Tuning a minibinder against an integrase catalytic domain

The starting design is a 63-residue minibinder that rests its first and third helices against a helical face of an integrase catalytic domain-containing protein from Lactobacillales. Every structure and binding outcome here is a prediction, with no experimental measurement behind it.

Target sequence: MIHRDFFAPMPNMKWHTDITEFHLNGEKLYLSPILDGCGGDIVSYSISRHPDMDLVMTMLDKAFVKETALNNCTFHTDQGCQYQSPQYQRALKLQGITQSMSRKGNSMDDDLMENFFGLLKTEMFYDQEYKYHSLQELTQAIKEYIEYYNEERIKSRLKGLTPKEYRNQASINPVF

Starting binder: QPLVDYKAMYELLEEAFLEGKDADAYVAALLAAGANELLKEEYRGFWDRMKDNYIEDYEEENQ

Co-folded model of the target and the binder:
Amino acid sequence: MIHRDFFAPMPNMKWHTDITEFHLNGEKLYLSPILDGCGGDIVSYSISRHPDMDLVMTMLDKAFVKETALNNCTFHTDQGCQYQSPQYQRALKLQGITQSMSRKGNSMDDDLMENFFGLLKTEMFYDQEYKYHSLQELTQAIKEYIEYYNEERIKSRLKGLTPKEYRNQASINPVF
Amino acid sequence: QPLVDYKAMYELLEEAFLEGKDADAYVAALLAAGANELLKEEYRGFWDRMKDNYIEDYEEENQ
């Protein structure tokens, strides 16, 4: 699906996650964010040199500290081994979250996360790698980009609101 | 209602860390507060992961 112009009517109804890799000077860095389908804001994220279960579980821990009413949330991923882990699945179940995984070769719901990764990399990473002299510098830049994306980046699709502003408005006045 | 209250777990983690407690003392404090004994390993995992993130954030803010 090339273009989706719909969002969930309220925050915390549809979440998306995936892991993306950055390759910098022979080293690798991984980002695992949660994207909310309401306004596209990033709910939480974790960044690590190790694409292990702690990457994903730290992302969940951070999200669950912030968001407590998730029993109507559907959390979408691909079929990555991290998301098939009993540890991951138990954490979701304990919060009342419904797990959703795309079938192999059927990833229409993955478009939102892929669009975010594309935007992030185009705006701060591709053809700009020379700016980053270490994985620590890249990590800090990713953190700053996500803050900018959530709090300052205006989208025409959101009628001039940032993702965070749209999320807050939809919490008060759901968009059906 | 969620079966696990992560906000309360994090608040207790901050307190335990500032008091110099370890993971065993943290889990014991949760259980004493009425947390589910069957989730001990989940509580320890949360401490191990979030303690490291708490320290990292503190050092970044105070550099």

The binder's Pro2, Leu3 and Val4 lie along the target's Leu94 and Gln95, while Tyr6 and Tyr10 on its first helix meet the target's Val65. From the third helix, Phe46, Arg49 and Met50 gather around the target's Asp61, and Glu42 pairs with the target's Arg90. Edits always refer to the binder, and each variant is built on, and compared with, the best design so far.

What does K7M do? Lys7, on the first helix, only grazes the target's Phe64 and Val65. Predicted binding is weaker. Methionine settles against Val65, but Val4 loses the target's Leu94 and Tyr6 loses its Asp61, so the local gain may come at the neighbours' expense.

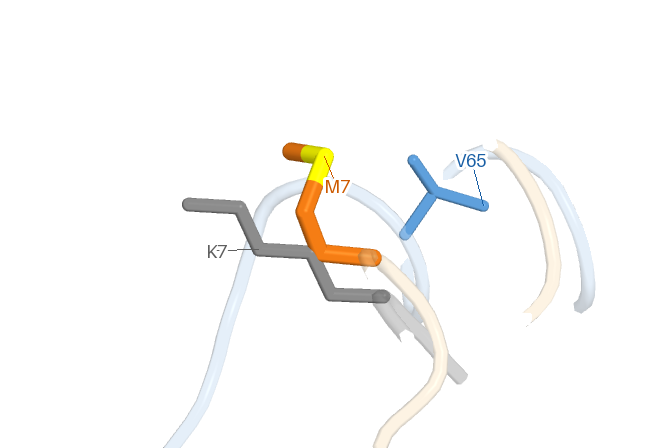
K7M beside the target's Val65, with the old side chain gray, the new one orange and target residues blue. Each close-up shows one of several predicted models, with close polar atoms joined by dashes; the text counts only contacts that most of the models share.

How about R49H with E56V? Arg49 lies against the target's Asp54 and Met57 and forms a salt bridge with Asp61, while Glu56 brushes the target's Lys143. Predicted binding is much weaker, with no reliable placement of the binder. Histidine is shorter than arginine and mostly uncharged, so it probably cannot keep the bridge, though E56V may contribute too.

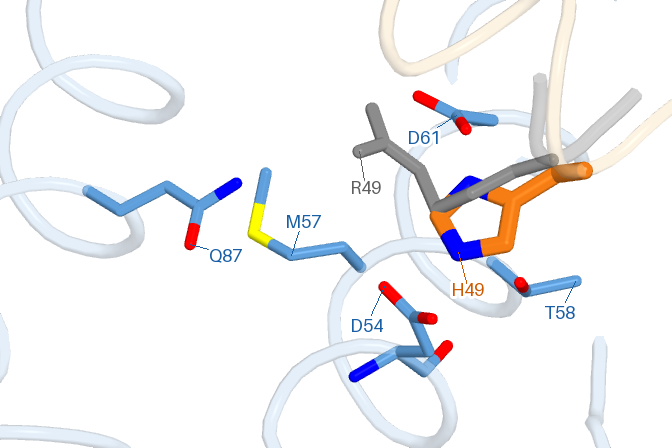
R49H laid onto the earlier design's pose, near the target's Asp54, Met57 and Asp61.

What happens with K7H and Y43A? Lys7 sits at the interface's edge, and Tyr43, on the third helix, has no lasting target contact. The pair makes predicted binding stronger and is carried forward. His7 still only skims the target and Ala43 stays clear, but Val4 gains a backbone hydrogen bond to the target's Gln95. Any effect seems indirect, and neither edit can be credited alone.

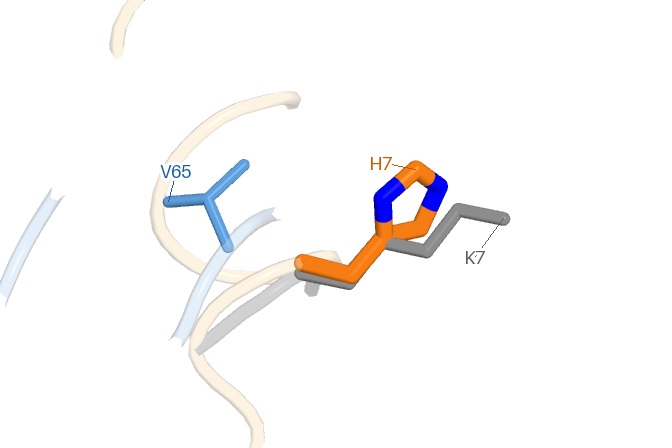
K7H next to the target's Val65.

What comes of L3A with E42D? Leu3 now hardly reaches the target's Leu94, while Glu42 both leans on and pairs with Arg90. Predicted binding is stronger, and both edits stay. Ala3 rests on the target's Gln95, and the shorter Asp42 keeps the salt bridge without the packing. Charge may matter more than length at position 42.

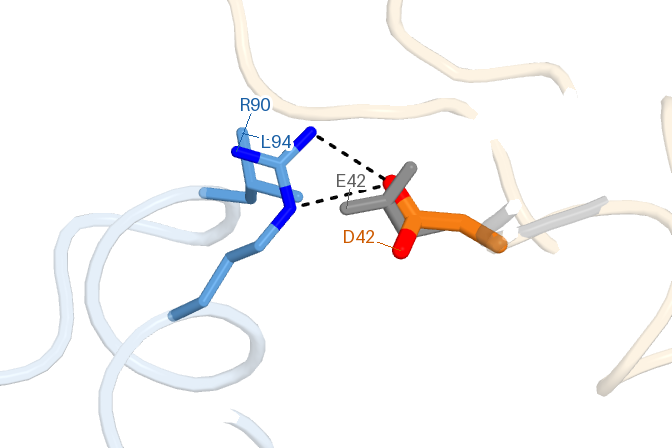
E42D with the target's Arg90 and Leu94.

And H7K with E14K? His7 grazes the target's Phe64 and Val65, and Glu14, further along the first helix, has no steady partner. This variant becomes the best design so far, with stronger predicted binding. Neither lysine adds a contact, so the interface offers no clear explanation. Position 7 is back to its starting residue.

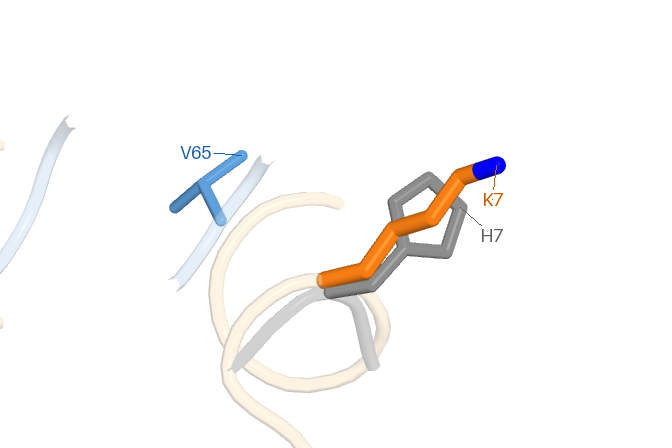
H7K alongside the target's Val65.

How do R49Q and E56H fare? Arg49 still bridges to the target's Asp61, and Glu56 lightly touches Lys143. Predicted binding is far weaker, and no dependable pose emerges. Glutamine can form hydrogen bonds but has no positive charge, which again suggests that the bridge matters, although position 56 has also changed.

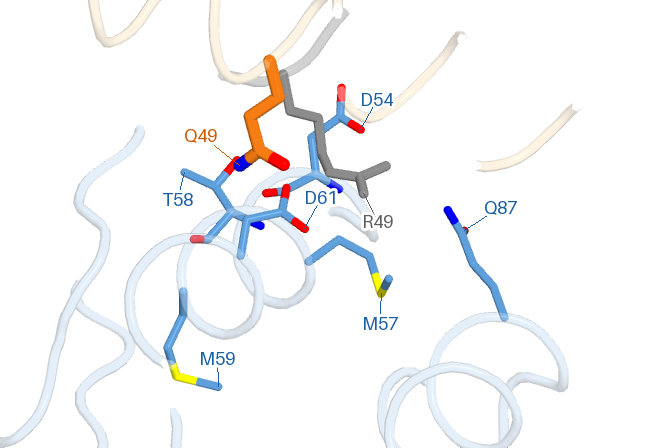
R49Q overlaid on the earlier design's pose, by the target's Asp54, Met57 and Asp61.

What about K7R with R49E? Lys7 is marginal to the interface, while Arg49 lies among the target's Asp54, Met57 and Asp61. The result is much weaker predicted binding, with the binder's position uncertain. Glutamate would bring a negative charge up to the aspartates, making repulsion a likelier cause than the conservative swap at position 7.

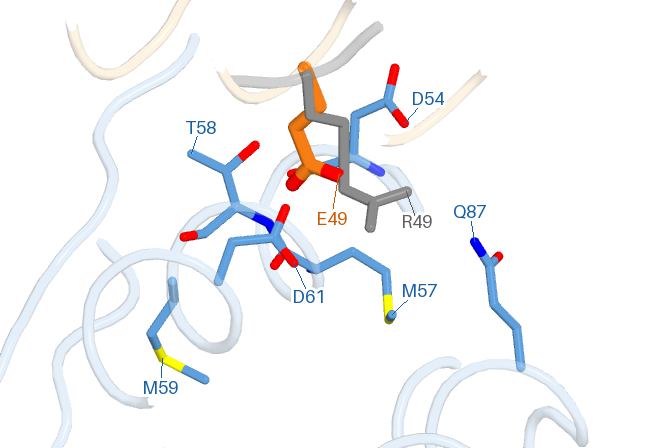
R49E placed on the earlier design's pose, facing the target's Asp54, Met57 and Asp61.

Where do Q1K and Y10K lead? Gln1, at the chain's tip, has no regular contact, and Tyr10 covers the target's Val65. Predicted binding becomes much weaker. Lys1 stays free and Lys10 still reaches Val65, while the binder's Asn53 loses a hydrogen bond to the target's Lys62. A flexible, charged side chain is plausibly a poorer cover for valine than an aromatic ring, though the edits are not separated.

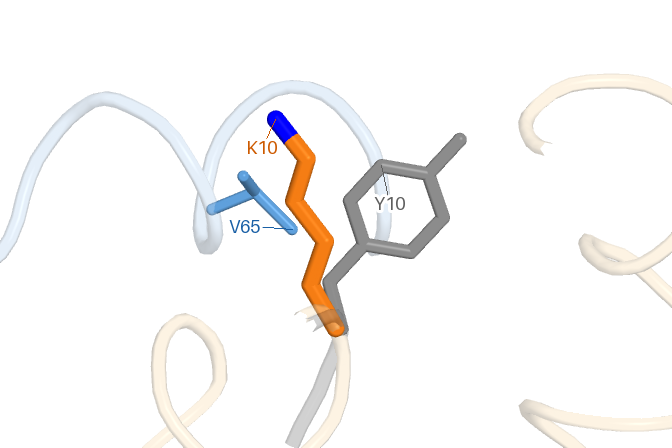
Y10K against the target's Val65.

What follows from V4A with F46Y? Val4 presses on the target's Leu94 and bonds through its backbone to Gln95, and Phe46 spans Asp61 and Val65. Together the edits leave predicted binding far weaker. Ala4 makes backbone hydrogen bonds to Leu94 and Gln95 but no longer packs, and Tyr46 keeps only Asp61. The binder's Ala3 also leaves Gln95. Lost hydrophobic contact at both edited sites is a reasonable explanation.

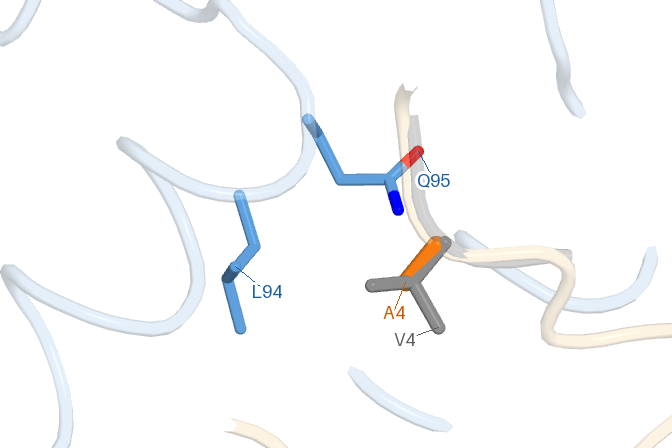
V4A with the target's Leu94 and Gln95.

What is the effect of A35V? Ala35 sits in the loop before the third helix, with no consistent target contact. Predicted binding is stronger, so the edit is kept. Val35 also stays off the target, but its neighbours rearrange: Leu39 moves from the target's Leu94 to Arg90, and Glu41 forms a salt bridge with Arg90. Arg49 adds a bridge to the target's Asp54, while hydrogen bonds from the binder's Leu38 and Asn53 disappear. The branched side chain may reshape the loop and so adjust how the helix sits.

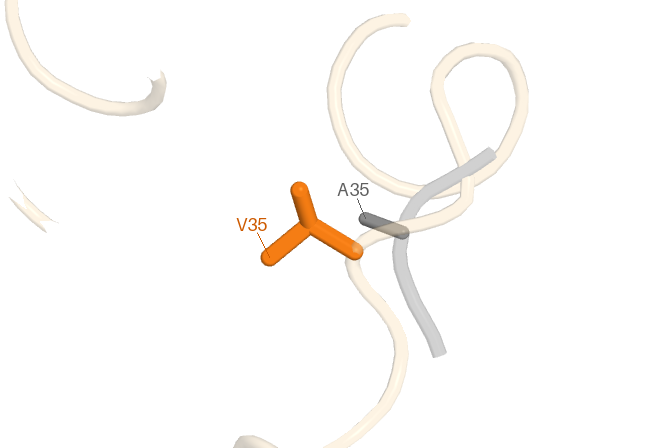
A35V, with no target residue close enough to be drawn.

How does Y10I compare? Tyr10 lays its ring on the target's Val65. With isoleucine, predicted binding is weaker. Ile10 still meets Val65, but the binder's first loop shifts, Pro2 taking up the target's Gln95 and Ala3 moving to Leu94. Since Lys10 also kept the Val65 contact, merely reaching it seems insufficient, and the ring's broad surface may be what counts.

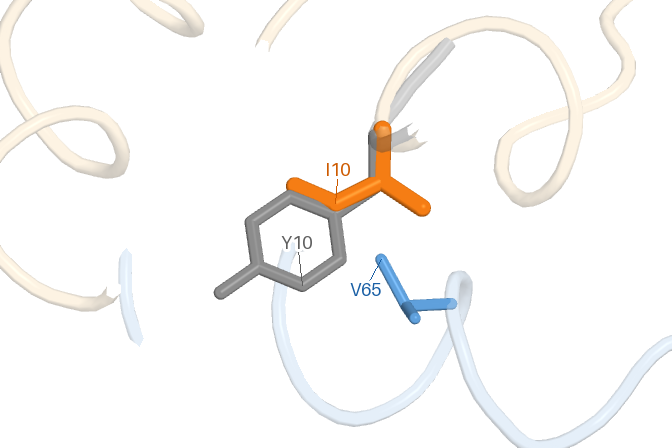
Y10I beside the target's Val65.

What do V4R and R49H do together? Val4 rests on the target's Leu94, and Arg49 now lies along Asp54, Met57 and Thr58, bridging to Asp54 and Asp61. Predicted binding is much weaker, and the binder finds no trustworthy pose. Arginine is an awkward partner for leucine, but the recurring feature is the loss of Arg49, which gives this result with each accompanying edit tried.

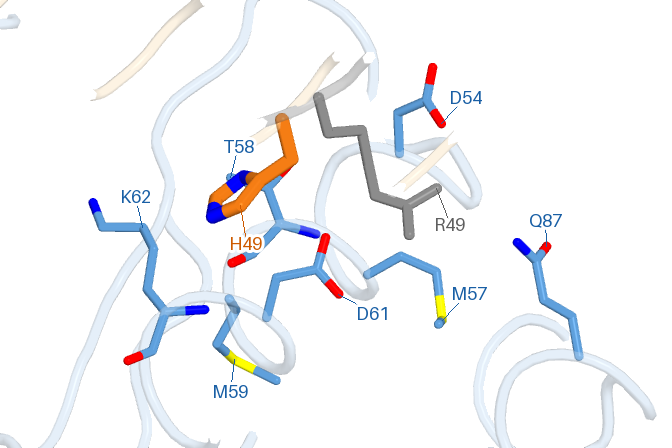
R49H superimposed on the earlier design's pose, near the target's Asp54, Met57, Thr58 and Asp61.

What happens with L31K and N53V? Leu31, on the second helix, has no stable target contact, and Asn53, on the third, just brushes the target's Lys62. Stronger predicted binding makes this the best design so far. Lys31 stays clear, and Val53 only grazes the target's Thr58 and Lys62. The binder's Glu60 gains a salt bridge with the target's Lys143, while Arg49 gives up the one with Asp54. The third helix may sit a little differently, through either edit or both.

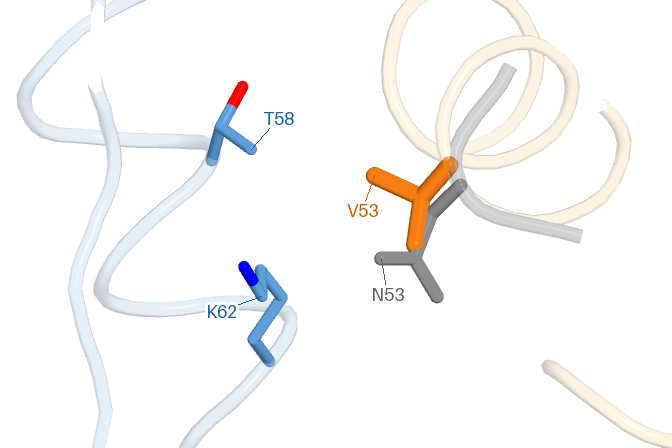
N53V near the target's Thr58 and Lys62.

What does F46Y do by itself? Phe46 lies across the target's Asp61 and Val65. The added hydroxyl makes predicted binding weaker. As before, Tyr46 loses Val65 and Ala3 loses Gln95, and new packing between Val53 and the target's Lys62 does not compensate. The spot probably suits a wholly nonpolar ring. The earlier, larger drop hints that V4A had its own cost, though the surrounding design differed.

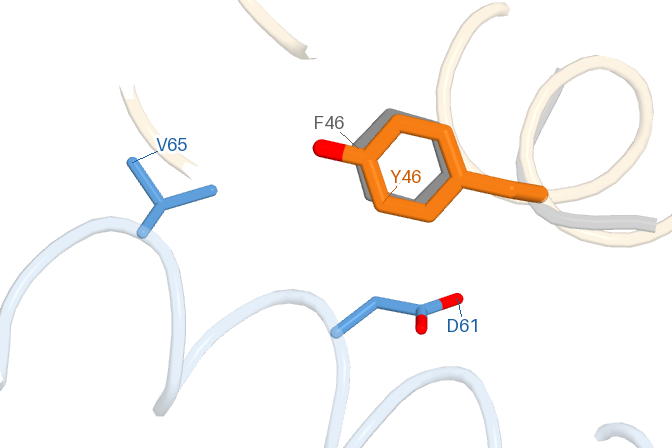
F46Y with the target's Asp61 and Val65.

And A3Q? Ala3, in the first loop, rests on the target's Gln95. Predicted binding is about the same, so alanine stays. Gln3 hydrogen-bonds to the backbone of the target's Ala69, Leu70 and Gln95, and lies against Ala69 and Gln95. Shedding water and pinning down a flexible side chain may cancel what these contacts offer.

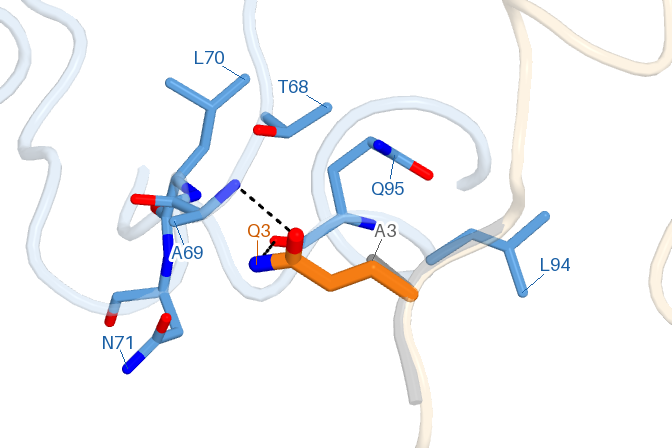
A3Q among the target's Ala69, Leu70, Leu94 and Gln95.

How do M50I and E56D fare? Met50 lies against the target's Asp61 and Lys62, and Glu56 by now forms a salt bridge with Lys143. Predicted binding is weaker. Ile50 keeps only Asp61, though Val53 picks up Lys62. Asp56 loses its contact, and Glu60's bridge to Lys143 goes too. Both replacements are shorter, so lost reach is a plausible cause at either site.

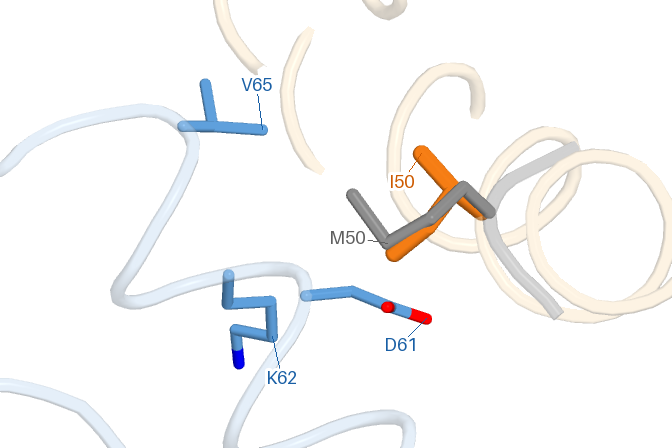
M50I by the target's Asp61, Lys62 and Val65.

The best design overall is the variant that added L31K and N53V. It carries L3A, E14K, L31K, A35V, E42D, Y43A and N53V, and its predicted binding is much stronger than the starting design's, with a confidently modelled interface.

Final binder: QPAVDYKAMYELLKEAFLEGKDADAYVAALKAAGVNELLKEDARGFWDRMKDVYIEDYEEENQ

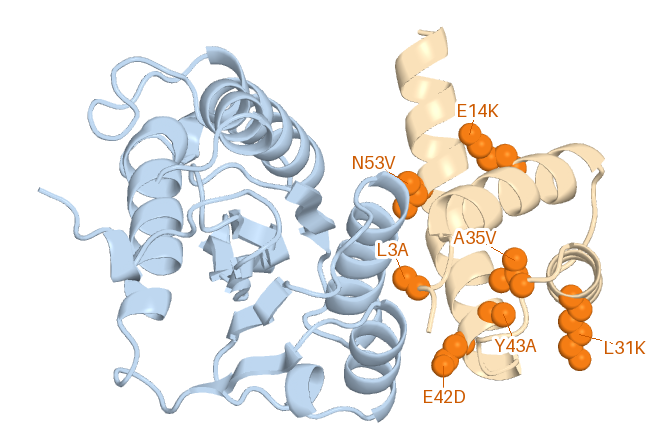
The whole final complex, with the target pale blue, the binder pale orange and side chains that differ from the start as orange spheres.

For this target, the predictions favor arginine at binder position 49, paired with the target's Asp61 and lying along Asp54, Met57 and Thr58. Around it they favor phenylalanine at 46 and tyrosine at 10 over the target's Val65, methionine at 50 reaching Lys62, and valine at 4 on Leu94. Tyr6 spans the target's Asp61, Phe64, Val65 and Gln95, though it was never varied. Acidic side chains suit the basic flanks, with Glu41 and Asp42 at the target's Arg90, and glutamates at 56 and 60 at Lys143.

The predictions argue against removing or reversing the charge at 49, adding a hydroxyl at 46, giving up the ring at 10, or shortening 50 and 56 together. Extra contacts at 3 or 7 bring no predicted gain in themselves. Most retained edits lie at the rim or away from the target, so the favored approach is to preserve the central side chains and adjust their surroundings.